The starting design is a 125-residue nanobody directed at a lipocalin-like domain-containing protein from Odoribacter. Every structure and outcome here is a computational prediction, with no experimental measurement behind it.

Target: MAAPFVGRWRYEANQLYYEMEVTAGIYNLCFYSVKDTLGNELWCGVTRFRMKKEGDKLISEELDTRQNELGIGEWQSVDPNELRIKIWDNGNPEEAGTVRIYRRLNEEG

Starting nanobody: EVQLVESGGGLVQPGGSLRLSCAASGVTFSNYAMGWFRQAPGKGREFVATHQRTRTIDRTNYADSVKGRFTISRDNAGNSVYLQMNSLRAEDTAVYYCLFLGIDRRFFGIAYLYWGQGTQVTVSS

Computed backbone of the complex, before any changes:
């Protein structure tokens, strides 16, 4: 279920780039980083996740909940260069229901 | 709120060494990075080094211009980071800022960025 989301993505906020690389396989991987606007990597991590269907919605769920790096989010791609993630639960109640909009880096895969 | 206290700057001759320190207080993040940026007169703020702390990954990253000369390290017992600067050059002259980057554990994008006040490093013959 992660195949449409495979690739590299960037969300920009607060003068930081929030990048992730999604791969699909035996299990899905999310390599994520926080960079400054000059591209210097300030932080990185990796986590395993699965996609599951909840009604008509695609939901990400981190496989190792002790890390809790992704939280729970609803993923939607209405075009190949835009990934929308609606936050269901990221530990901050003020962010529940907000939508993060990622742009694809390096078109075509 | 995270607060950062920097020290260790000063005047040094080319080829000399300095050690910068930065102590973080008010840390509520279990995942965070600390590091250093610098700003020379009339220039933008330039990345120097970071040390990332997680339960599973500790990583360092250096700007190419300082690799092999600078070493970032941390206090195992506290939330302090150090920058050992060796083989200093005139182009290393700058105000050095401590950076703290806190990561929300469930973060589809929440990073909290805190800066210190800066400490001056002057490399002059």

Residues are numbered sequentially along each chain, not by an antibody scheme. The nanobody gathers around the target strand carrying L42, W43 and C44. Its framework residues F37 and F47 cover L42, CDR1 leans on W43, and CDR2 adds packing, a hydrogen bond and a salt bridge. CDR3 reaches farther, setting its F108 against target G71, W75, I85 and I87. Each mutant is made from the best design so far, the incumbent, and compared with it.

Problem. What does Q52T, in the binder's CDR2, do?

Solution. It ranks worse and is set aside. Binder Q52 packs against target W43 and C44 and hydrogen-bonds to the C44 backbone. Threonine is shorter and may not replace that bond in this background, but the mutant has no reliable pose in which to check.

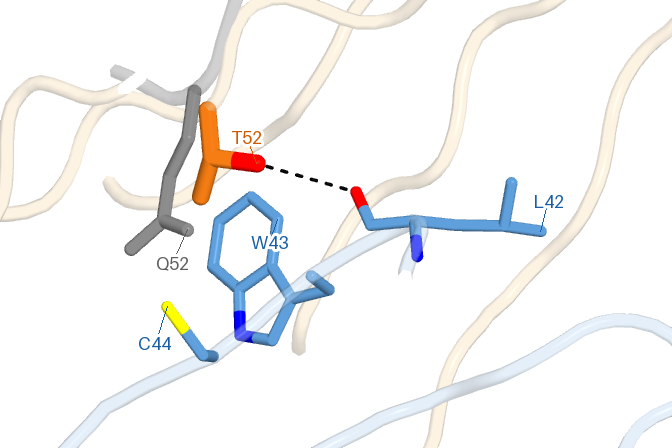
Q52T beside target L42, W43 and C44, with the old side chain gray, the new one orange and the target's residues blue. In every panel, a dashed line is a polar contact in that particular model; the text follows the consensus of the predictions, so the two can differ.

Problem. How does the binder fare with R59E in CDR2 and Y112F in CDR3?

Solution. Predicted affinity falls, and the incumbent stays. Binder R59 forms a salt bridge with target E41 and rests on C44, while binder Y112 only grazes target N92. A glutamate facing E41 could turn attraction into repulsion, though the placement is uncertain and neither edit is tested alone.

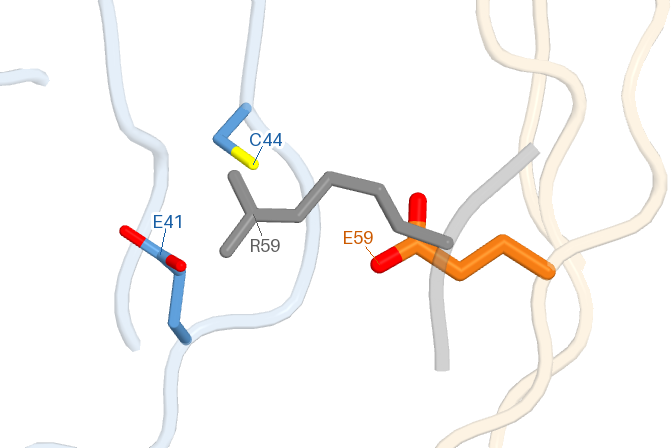
R59E with target E41 and C44.

Problem. What follows from Y112S in CDR3?

Solution. The edit is predicted to be harmless, but brings no gain and is not kept. The tyrosine's faint touch on target N92 gives way to a serine with no lasting contact. The aromatic ring apparently contributes little in this design.

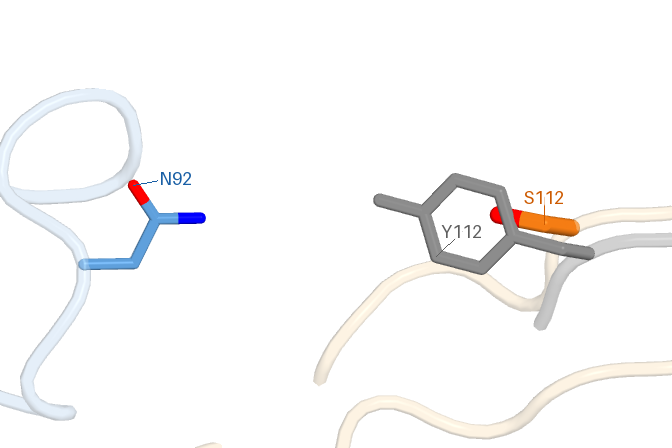
Y112S near target N92.

Problem. Suppose CDR2 takes a positive charge through I57R. What happens?

Solution. The ranking hardly moves, so isoleucine stays. It skims target G45 and V46, and arginine likewise only skims C44 and G45, with no salt bridge for its charge. Binder N61 also loses its hydrogen bond to the target's E41 backbone, at no evident net cost.

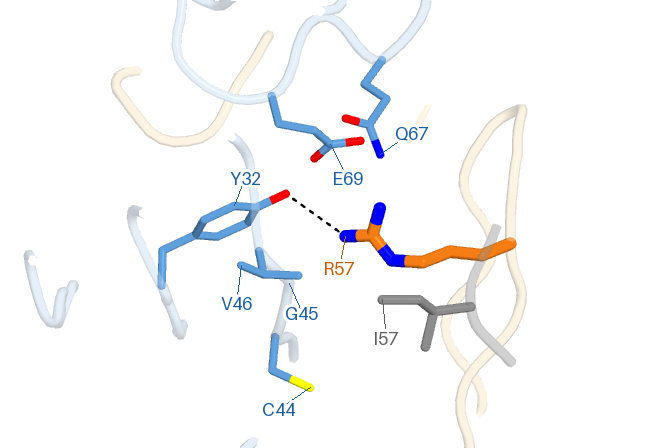
I57R near target C44, G45 and V46.

Problem. What about Y32R, in the binder's CDR1?

Solution. This edit is expected to reduce affinity and is dropped. Binder Y32 has only marginal contact with target W43, yet the mutant cannot be placed with confidence. So little contact does not explain the loss; the ring may help support the binder's own loops.

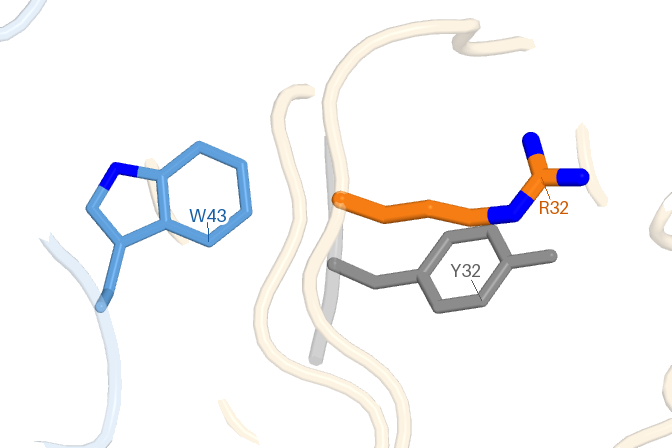
Binder edit Y32R beside target W43.

Problem. How does S30R, also in CDR1, compare?

Solution. It ranks better and becomes the incumbent. Neither serine nor arginine holds a steady contact with the target here. Instead, binder R55 gains a hydrogen bond to the backbone of target R66. Any benefit seems indirect, perhaps through a shift in how the loops sit.

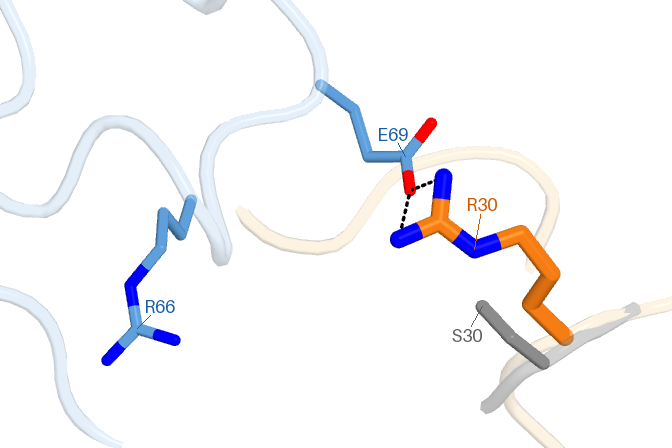
S30R with target R66 and E69.

Problem. With R30 in place, what does F108L do in CDR3?

Solution. Predicted affinity is about level, and phenylalanine is retained. Leucine keeps the packing on target I85 and I87 and the backbone hydrogen bond to R100. It trades G71 for I72 and adds a backbone bond to target N90, while binder R55 loses its bond to target R66. This greasy pocket appears to accept a branched hydrophobic side chain too.

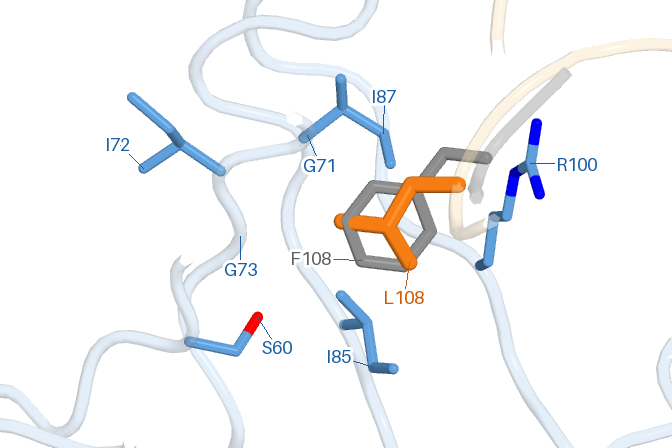
F108L among target G71, I72, I85, I87 and R100.

Problem. What comes of pairing R105I with F108R in CDR3?

Solution. The mutant ranks far worse and is discarded. Binder R105 lies along target E69, N90 and G91, hydrogen-bonding to the G91 backbone, which an isoleucine side chain cannot do. F108R would bring a charge to the nonpolar surface of target I85 and I87. Either could be costly, and no dependable pose emerges to tell them apart.

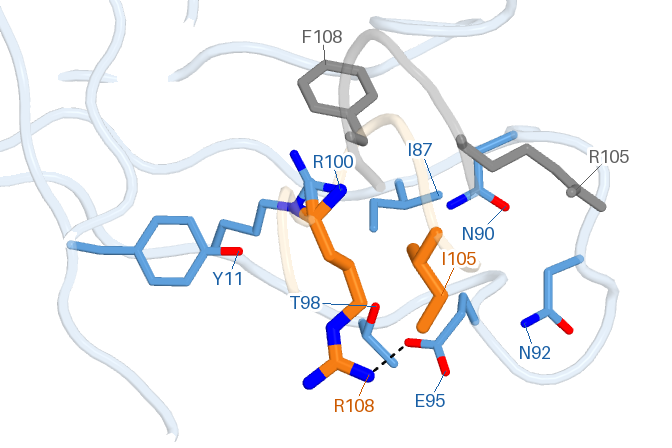
F108R and R105I near target I87, N90, E95 and R100.

Problem. What if R106D reverses a charge in CDR3?

Solution. The edit is predicted to be neutral and is not adopted. Binder R106 packs on target Y32, which aspartate only brushes. Binder F107 gains contact with target E62, while binder R55 loses its bond to target R66. A positive charge seems unnecessary at this position.

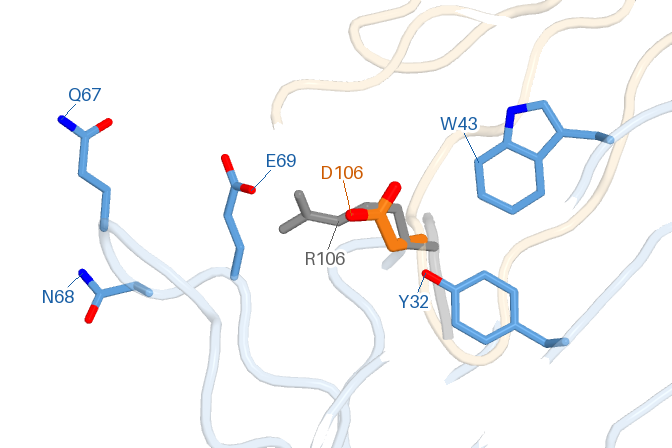
R106D near target Y32, N68 and E69.

Problem. And R106A, at the same position?

Solution. Predicted affinity rises, making this the incumbent. Alanine maintains the packing on target Y32. Binder F107 gains contact with target F49, and binder L113 with target L16, although binder R55 loses its bond to target R66 and binder R105 its packing on target G91. A small nonpolar residue may let the loop settle while still meeting Y32, which aspartate does poorly.

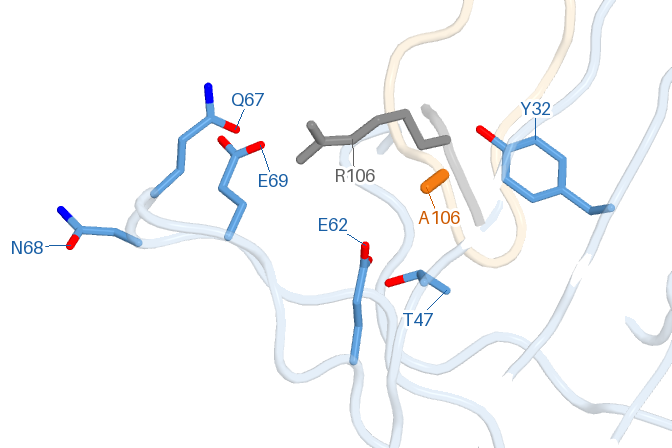
R106A with target Y32, E62 and E69.

Problem. What do N31Y in CDR1 and G109W in CDR3 do together?

Solution. They are expected to reduce affinity sharply, and neither is kept. Binder Y31 preserves packing on target W43 and adds a hydrogen bond to Q67. Binder W109 retains glycine's backbone bond to target R100 and adds packing on Y18, Y32 and V34, and binder L101 gains target V34. These gains do not explain the result. Tryptophan may strain a turn suited to glycine, but the edits are not separated.

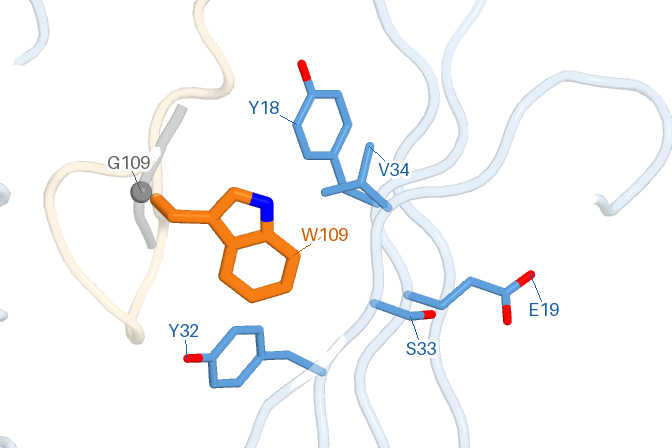
G109W beside target Y18, Y32 and V34.

Problem. How does F108M fare in CDR3?

Solution. It is predicted to be harmful, so F108 stays. In this incumbent the ring touches target G71, I72, G73, W75, I85 and I87. Methionine keeps the backbone bonds to target N90 and R100 but gives up I72, G73 and W75, and binder Q52 loses its packing on target C44. A slender, flexible chain probably fills the pocket less well than phenylalanine or branched leucine.

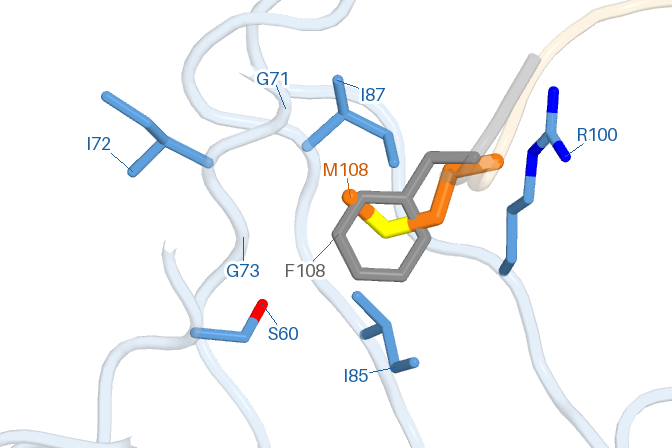
F108M among target G71, I72, G73, I85 and I87.

Problem. What is the effect of A111D with Y112P in CDR3?

Solution. Predicted affinity falls steeply, and the incumbent stands. Binder A111 nestles against target Y18 and V34, with a backbone hydrogen bond to Y18, and binder Y112 now hydrogen-bonds to target N92. Aspartate could bury a charge, while proline removes the hydroxyl and constrains the backbone. With no trustworthy pose, both explanations remain inferences.

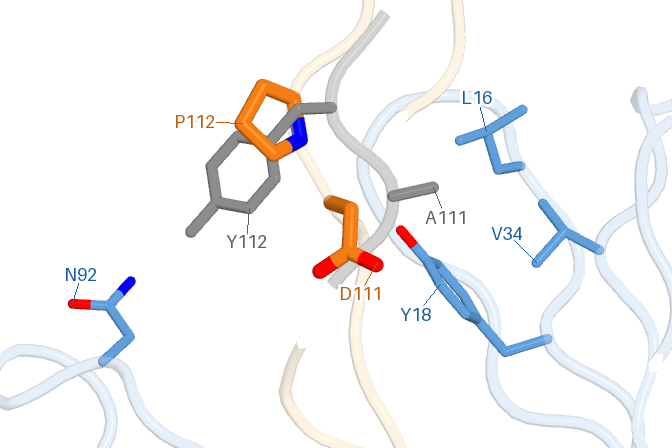
A111D and Y112P laid onto the earlier design's pose, near target Y18, V34 and N92.

Problem. What does Q52T do in a binder that now carries S30R and R106A?

Solution. This time it ranks better and is carried forward. Threonine packs on target W43 and C44 as glutamine does, without the hydrogen bond to the C44 backbone. That bond is therefore dispensable here, though the contacts do not explain the gain. The intervening edits may steady the pose enough for a compact side chain to suit.

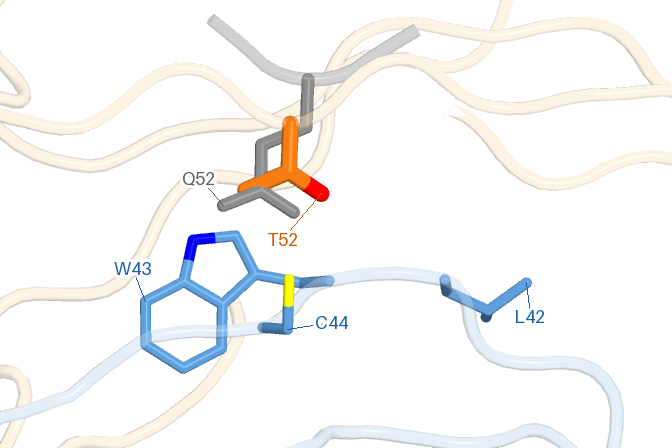
Q52T with target L42, W43 and C44.

Problem. What happens with F107L and I110R in CDR3?

Solution. The pair is predicted to be helpful and joins the incumbent. Binder F107 touches target C30, T47, F49, E62 and G71; leucine instead packs on Y32 and L70 and makes a backbone-to-backbone hydrogen bond with G71. Binder R110 keeps isoleucine's contact with target E95 but not N92.

Elsewhere, binder R30 gains a hydrogen bond to the target's Q67 backbone, and binder R55 packs and forms a salt bridge with target E69, while binder I57 leaves target V46. A closer fit along this stretch of the target may explain the gain, but neither edit can be credited alone.

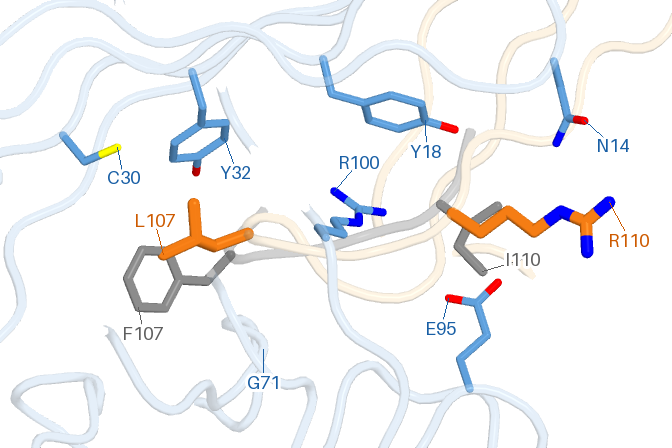
F107L and I110R with target C30, Y32, G71 and E95.

Problem. What results from R59K in CDR2 together with G109N in CDR3?

Solution. The mutant ranks far worse and is not kept. Binder R59 packs on target E41 and C44 and forms a salt bridge with E41; lysine preserves the charge but changes its reach and shape. Binder G109 bonds through its backbone to target R100, where an added side chain might crowd the loop. The pose is unresolved, so the cause is uncertain.

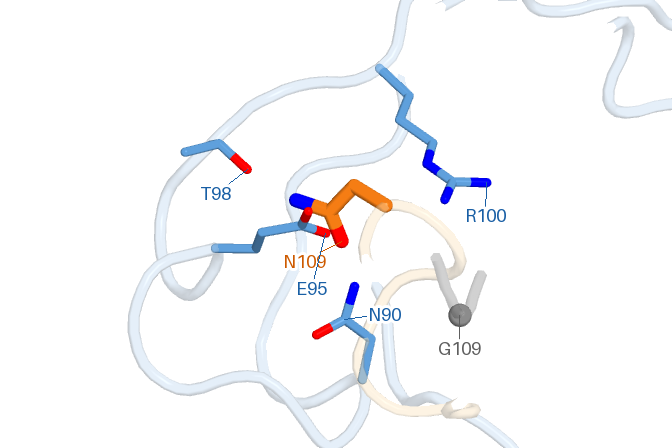
G109N laid onto the earlier design's pose, near target N90, E95 and R100.

The best design overall carries S30R, Q52T, R106A, F107L and I110R. It ranks far better than the start, and its interface is predicted with confidence.

Final nanobody: EVQLVESGGGLVQPGGSLRLSCAASGVTFRNYAMGWFRQAPGKGREFVATHTRTRTIDRTNYADSVKGRFTISRDNAGNSVYLQMNSLRAEDTAVYYCLFLGIDRALFGRAYLYWGQGTQVTVSS

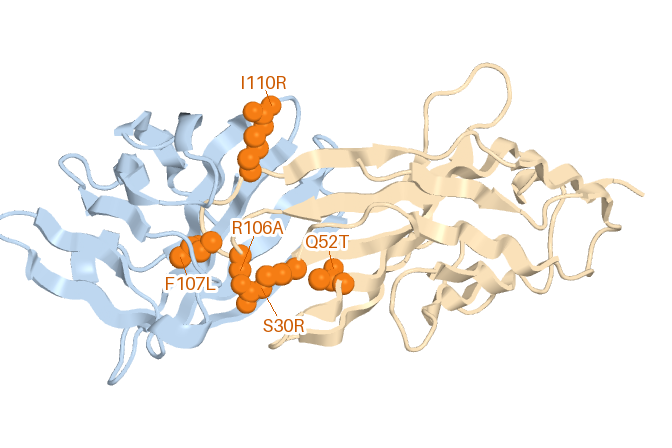
The whole final complex, with the target pale blue, the binder pale orange and side chains that differ from the start as orange spheres.

What, then, does this target want? The predictions favor nonpolar cover for its L42 and W43, supplied by binder A33, F37, F47, L101 and I103, with compact T52 alongside once the other loops suit it. They favor a bulky hydrophobe at binder 108 for the pocket around target W75, I85 and I87: phenylalanine serves, leucine is tolerated and methionine does less well. Alanine at binder 106 suits target Y32, and binder L107 and R110 are favored as a pair.

Around this core, the best model uses arginines to meet acids: binder R55 with target E69, R59 with target E41, and R105 with target D89. Arginine is also favored at binder 30. The CDR3 backbone bonds to target Y18, E69, G71, N90 and R100, so loop shape probably matters as much as added contact.

The predictions argue against arginine in place of binder Y32. More tentatively, since these edits come only in pairs, they argue against replacing binder R59, R105 or G109, putting a charge at 108 or 111, or putting proline at 112.